User: The target is a PilZ domain-containing protein from Gammaproteobacteria, with this sequence: MTHNCSKEHDRELERHIINGDVDVYDSLRDMYVGRLVNIHTQGLMVMGDLSLEEDRLYTLDLHLPEPVNDQMVIHLGVDCLWTREADLAGKYWIGFSIIDASSQALQSIQALVERLGESY

The starting design is a 93-residue minibinder: SNEGLREGLVAIFVAFMKDAGLTEEQIEKFADLFEEIADMIANGEIQTNEEVMETVQEEVDKLAEEFPEIEHKTKKQVAYVMTMLALNFLANQ

Predicted starting complex, target first:
Amino acid sequence: MTHNCSKEHDRELERHIINGDVDVYDSLRDMYVGRLVNIHTQGLMVMGDLSLEEDRLYTLDLHLPEPVNDQMVIHLGVDCLWTREADLAGKYWIGFSIIDASSQALQSIQALVERLGESY
Amino acid sequence: SNEGLREGLVAIFVAFMKDAGLTEEQIEKFADLFEEIADMIANGEIQTNEEVMETVQEEVDKLAEEFPEIEHKTKKQVAYVMTMLALNFLANQ
Repeated sequence: MTHNCSKEHDRELERHIINGDVDVYDSLRDMYVGRLVNIHTQGLMVMGDLSLEEDRLYTLDLHLPEPVNDQMVIHLGVDCLWTREADLAGKYWIGFSIIDASSQALQSIQALVERLGESY
Repeated sequence: SNEGLREGLVAIFVAFMKDAGLTEEQIEKFADLFEEIADMIANGEIQTNEEVMETVQEEVDKLAEEFPEIEHKTKKQVAYVMTMLALNFLANQ
């Protein structure tokens, strides 16, 4: 399947991150965290501009580019499991476990996962 | 499509592993492992989130024994990323 150089793979990832259009905010501190890379009902990954503290709880607002179940925002309680500086200057990979989500939030996550599958 | 989704997920995994400092050999091996797990999901051999999580943990631990030079925290992050991507793939079957 993959037969191209790493340059082509990097371009594909950039398209996902740049065009992902789900912006993630720390709702308690009203701070931008980054863009969504991947999500499931058990966790999410973000590519962001700042490092978060590992083993710390956060409340996140995921801002959707279009409504899902008449909602533009998904509210989540999360545990920051890890952060890792990317080779791209000033960027961080951030992995979270989802520890608190309403049933509506879970439904919205499931719909978002399906949309991401359609987009690839 | 499942093919397009799978390619996108592999690209995310490869990008993460490059940023994590894995060698080309290590990246190839872990990407091949992800493809193997994706095959098991596609053919119905793995059907639940718990099966994905258990299989990824087991297989990453085994493969990582071939590469003791990889830092322990990095091995955990590789397993986490592979798990998240495999769960996404399962959710779209």

How does it sit on the target?

Expert: All structures and binding effects here are computed predictions, not measurements. The binder docks through helices 1 and 4. On helix 1, Ile12 rests against target Leu13 and Val37, while Phe16 meets target Trp82, Arg84 and Trp93. On helix 4, Gln77, Tyr80 and Val81 gather around target Trp82, and Leu87 lies against target His40. This design is our first reference, the one a candidate is built from and compared with.

User: What happens with L9H and N88Y together?

Expert: Predicted affinity is essentially unchanged, so neither is kept. Binder position 9 only grazes target Asn38 either way. Tyr88 retains the asparagine's contact with Asn38, reaches target Val113 and Leu116, and hydrogen-bonds to the backbone of Val113 and Gly117. Binder Leu85, however, loses Asn38.

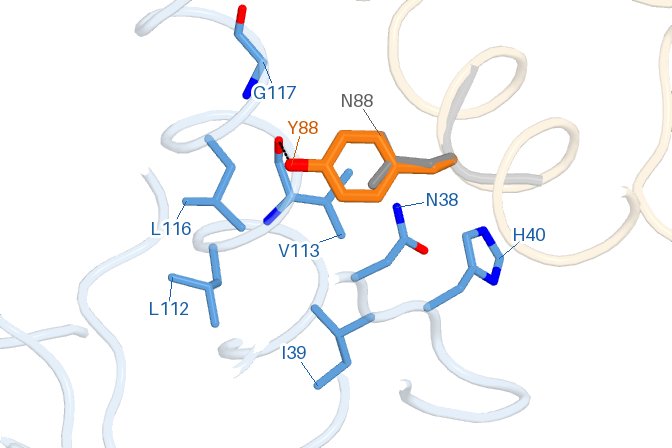
N88Y near target Asn38, Val113, Leu116 and Gly117, with the old side chain gray, the new one orange and target residues blue. The close-ups each come from a single predicted structure, whose polar contacts are dashed; the text goes by what most predictions agree on, which may be fewer bonds.

User: What about D19L?

Expert: It comes out behind in the prediction and is dropped. Binder Asp19, on helix 1, hydrogen-bonds to target Trp93 and the backbone of target Asp87, despite that residue's like charge. Leucine's side chain cannot make those bonds, a plausible cause, though the candidate's placement is too uncertain to show new contacts.

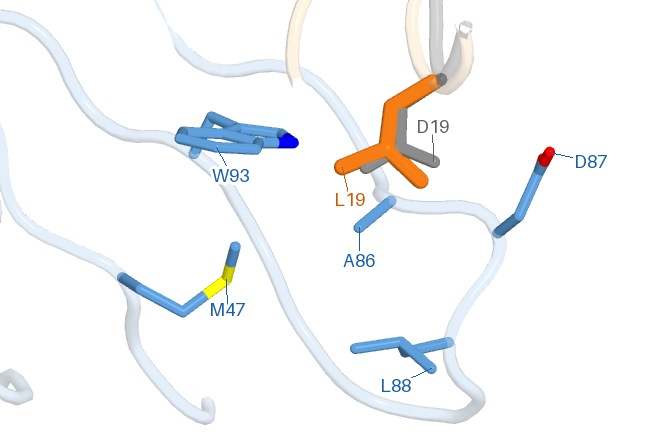
D19L laid onto the earlier design's pose, near target Ala86, Asp87 and Trp93.

User: And L87A?

Expert: This candidate is less likely to bind, by the model, so binder Leu87 stays. Alanine is probably too short to cover target His40 as leucine does, but that is an inference, since no reliable binding arrangement emerges.

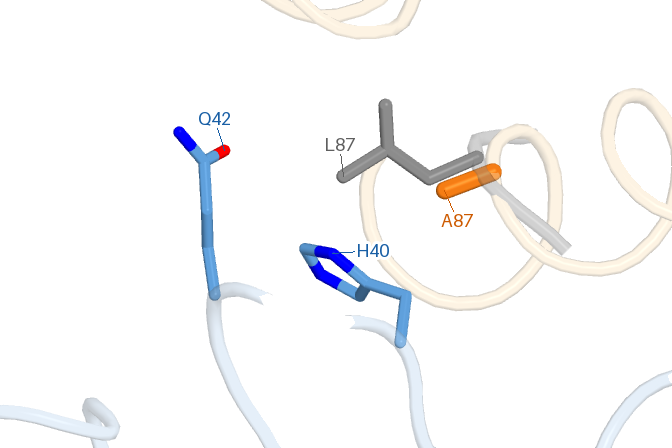
L87A beside target His40 and Gln42.

User: How does A20N fare?

Expert: It comes out level in the prediction and is not adopted. Binder Ala20, on helix 1, touches target Arg84, whereas asparagine finds no consistent partner. The binder also docks differently, making this a poor guide to local chemistry.

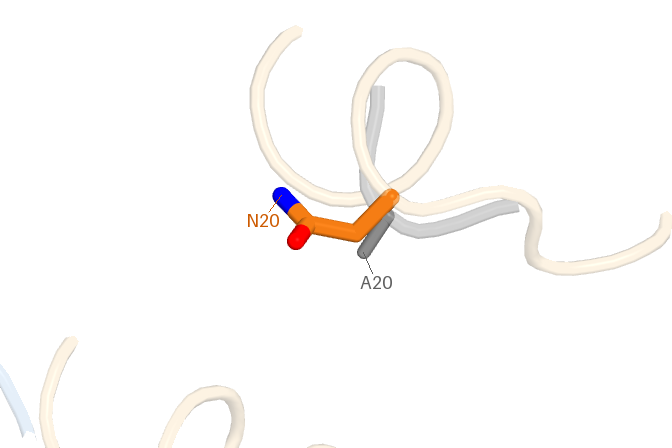
A20N, with the old binder laid onto the new pose and no target residue close enough to draw.

User: What does Q77I do?

Expert: Predicted affinity is far higher, and this becomes the reference. Binder Gln77 lies against target Trp82 and hydrogen-bonds to target Arg84. Isoleucine gives up the bond but keeps the ring contact, suggesting that a branched hydrocarbon suits this aromatic surface better than a polar amide. Elsewhere, binder Tyr80 gains target Met45, while binder Ala20 and Leu85 lose target Arg84 and Asn38, respectively.

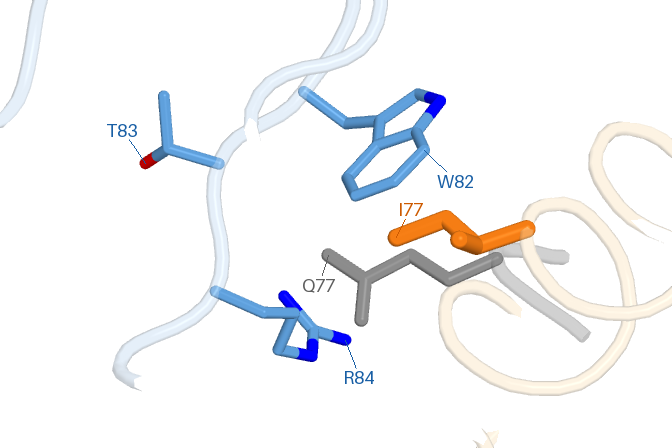
Q77I beside target Trp82, Thr83 and Arg84.

User: What about G4E?

Expert: The model sees no real difference, so the reference stands. Early in helix 1, binder Gly4 scarcely reaches target Tyr120. Glutamate lies against it, but this peripheral contact seems to add little.

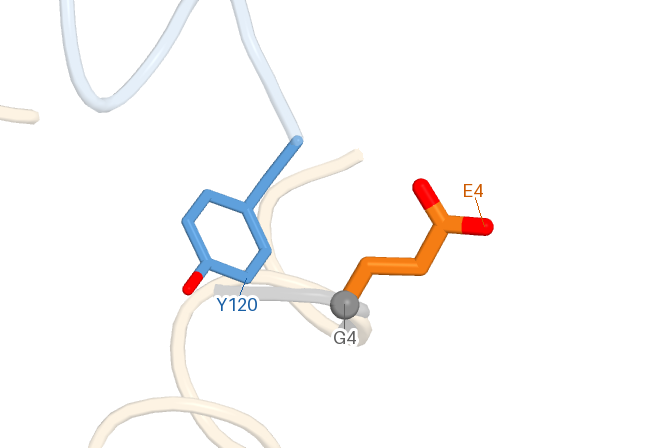
G4E beside target Tyr120.

User: And A15I?

Expert: It is expected to be a weaker binder and is set aside. Binder Ala15 fits against target Trp93, while isoleucine meets target Glu12 and Leu13 instead. Binder Ile12 loses target Val37 and binder Phe16 loses target Arg84, although binder Leu87 gains target Gln42. The extra bulk probably disturbs the seating of helix 1.

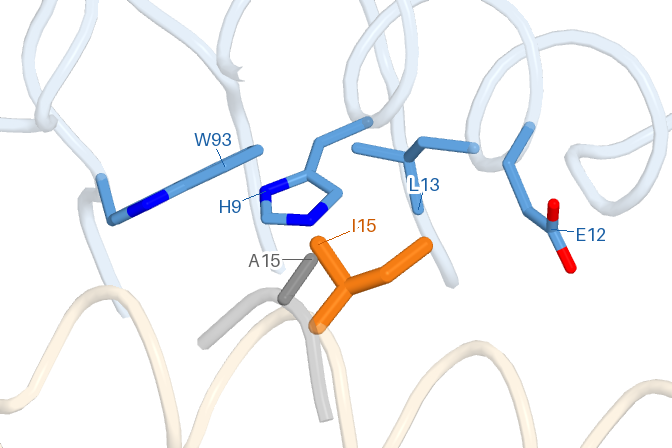
A15I among target His9, Glu12, Leu13 and Trp93.

User: How does Y80W compare?

Expert: It comes out ahead in the prediction and takes over as the reference. Binder Tyr80 hydrogen-bonds to the backbone of target Leu44 and Phe96. Tryptophan loses those bonds and the target Met45 contact, but stays against target Leu81, Trp82 and Gly95, and binder Leu85 regains target Asn38. The broader ring may fill this largely nonpolar site better, though the contacts alone do not explain the gain.

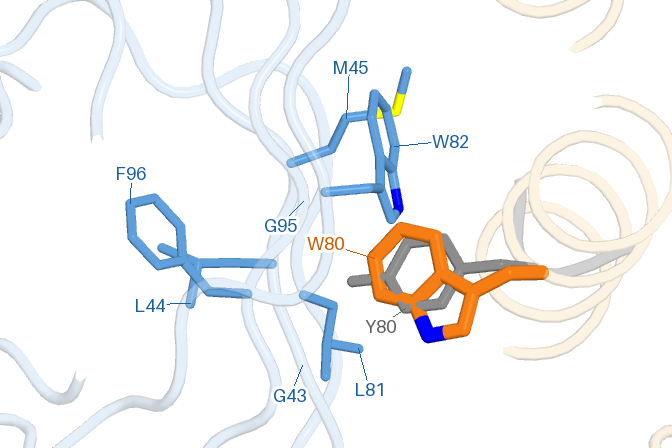
Y80W among target Leu44, Met45, Leu81, Trp82, Gly95 and Phe96.

User: What if G8H and T48S come together?

Expert: The candidate is more likely to bind, by the model, and both mutations enter the reference. Binder Gly8, on helix 1, hardly touches target Tyr120. Histidine nestles against target Ile17 and Tyr120 and hydrogen-bonds to Tyr120 and the backbone of target His16, a natural fit for a ring with polar nitrogens. Binder position 48, in a loop, has no lasting target contact before or after. Neither mutation is tested alone, so the credit belongs to the pair.

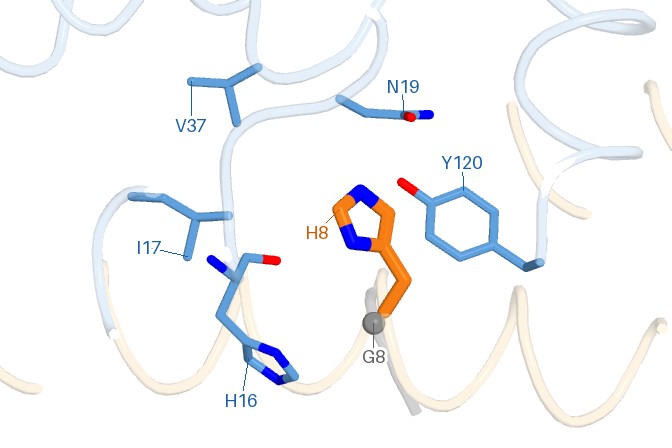
G8H among target His16, Ile17 and Tyr120.

User: What does A11E do?

Expert: Predicted affinity holds about steady, and it is not kept. Binder Ala11, on helix 1, only brushes target His16 and Ile17. Glutamate hydrogen-bonds to His16, perhaps merely replacing bonds both would make with water.

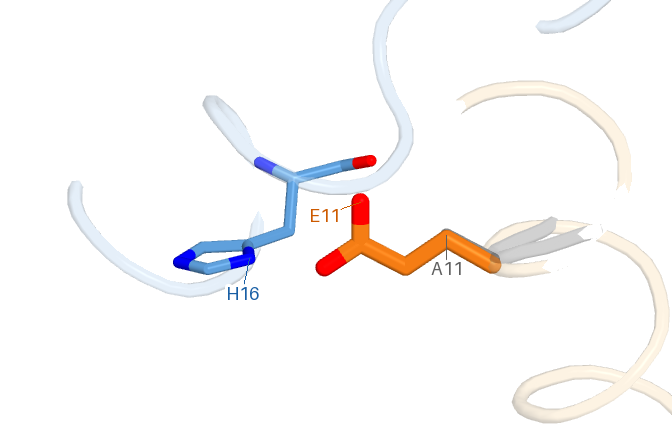
A11E beside target His16.

User: And M53Y with V78I?

Expert: The pair ties with the reference in the prediction, so neither carries forward. On helix 3, binder Met53 grazes target Gln42, and tyrosine hydrogen-bonds to it. Binder position 78, on helix 4, has no steady partner on the target either way. Binder Ala20 regains target Arg84, while binder Asn88 loses target Asn38.

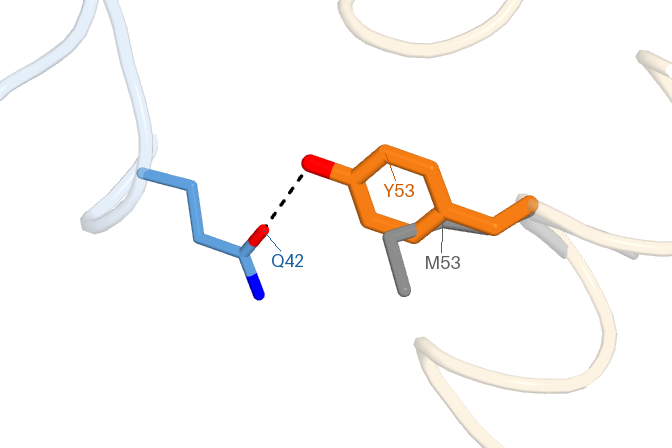
M53Y beside target Gln42.

User: How about V14I?

Expert: It is expected to bind about as well, and valine stays. Neither side chain at this helix 1 position makes regular contact with the target, which fits the result.

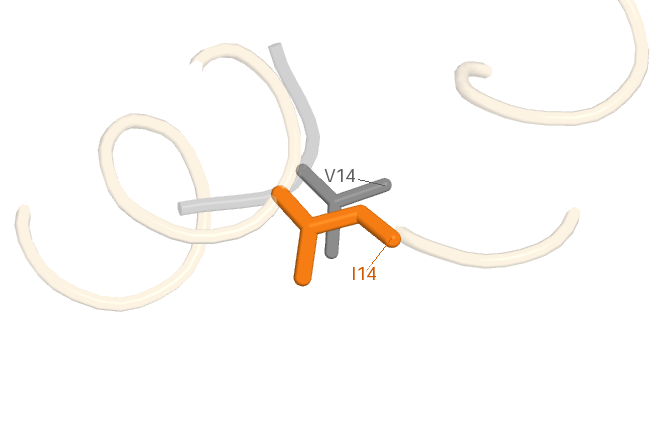
V14I, with no target residue close enough to draw.

User: What happens with M84H?

Expert: It is about as likely to bind, by the model, and is not retained. Like binder Met84 on helix 4, histidine rests on target Gly43. Its backbone also hydrogen-bonds to target Asn38, with no evident benefit.

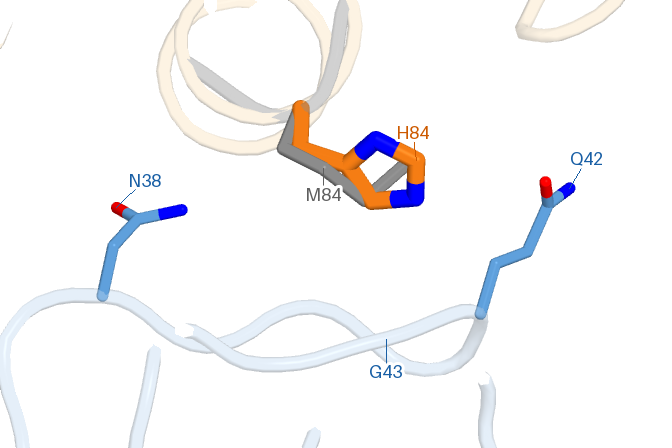
M84H near target Asn38, Gln42 and Gly43.

User: And A11S?

Expert: Predicted affinity is much the same, leaving the reference in place. Serine is nearly as small as binder Ala11 and likewise just skims target His16 and Ile17.

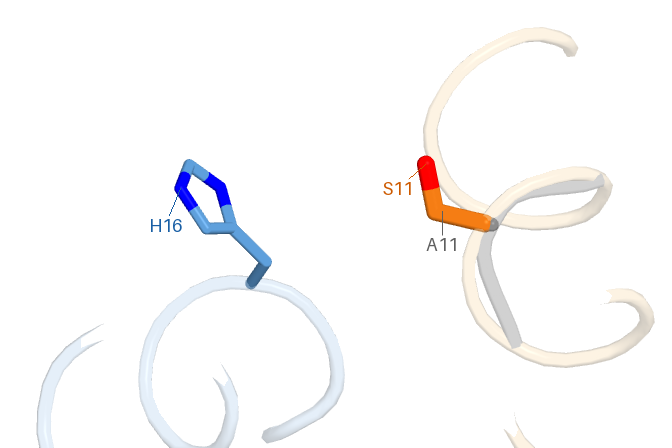
A11S beside target His16.

User: What about A11F with D19E?

Expert: Together they come out behind in the prediction, and both are discarded. Binder Phe11 presses against target Leu13 and His16, which alanine engages little or not at all. Binder Glu19 preserves aspartate's hydrogen bonds and its closeness to the negative target Asp87. The ring could crowd the interface, or the longer acid could fit less comfortably; the contacts do not settle which.

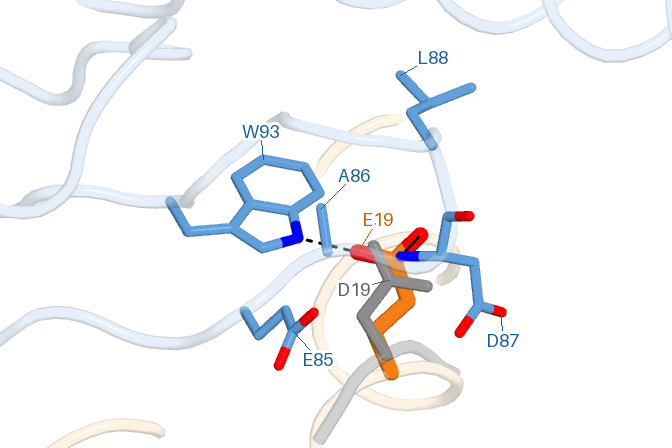
D19E near target Ala86, Asp87 and Trp93.

User: How does A11D fare?

Expert: It comes out even in the prediction and is not adopted. Aspartate loses binder Ala11's faint touch on target His16 and only grazes target Ile17, while the backbone of binder Ala20 hydrogen-bonds to target Arg84. As with glutamate and serine, a polar group here seems tolerated without helping.

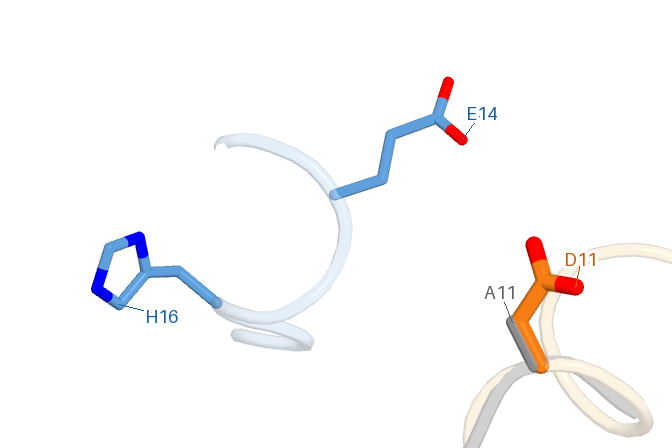
A11D near target Glu14 and His16.

User: Which design is best overall?

Expert: The one carrying Q77I, Y80W, G8H and T48S. Its predicted affinity is far higher than the starting design's, and its interface is modelled with confidence. Its sequence is: SNEGLREHLVAIFVAFMKDAGLTEEQIEKFADLFEEIADMIANGEIQSNEEVMETVQEEVDKLAEEFPEIEHKTKKIVAWVMTMLALNFLANQ

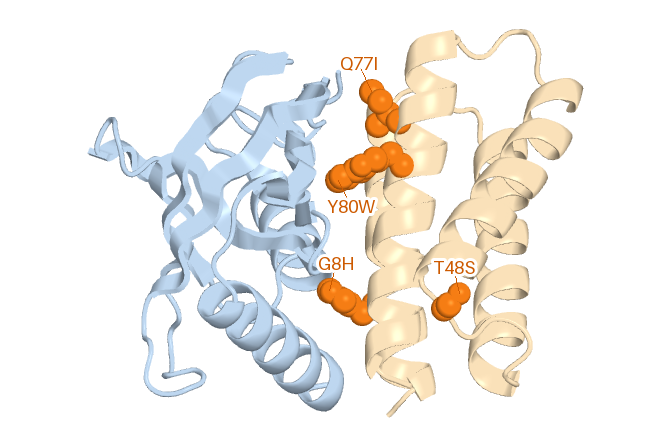
The final complex, with the target pale blue, the binder pale orange and side chains that differ from the start as orange spheres.

User: So what does this target want from a binder?

Expert: The predictions favor nonpolar packing around target Trp82: a branched hydrocarbon at binder position 77 and a large aromatic at 80, even at the cost of hydrogen bonds. Binder Phe16 and Val81 share that surface, though neither is varied. The predictions also favor leucine at binder 87 against target His40, a small side chain at 15 against target Trp93, and a hydrogen-bonding aspartate at 19. Histidine at binder 8, spanning target His16, Ile17 and Tyr120, is favored in combination with Ser48.

They argue against bulk at binder 15, leucine at 19, trimming 87 to alanine, and pairing Phe11 with Glu19. The extra contacts seen at binder positions 4, 11, 53, 84 and 88 bring no clear predicted gain, so a new hydrogen bond is not reason enough to keep a mutation.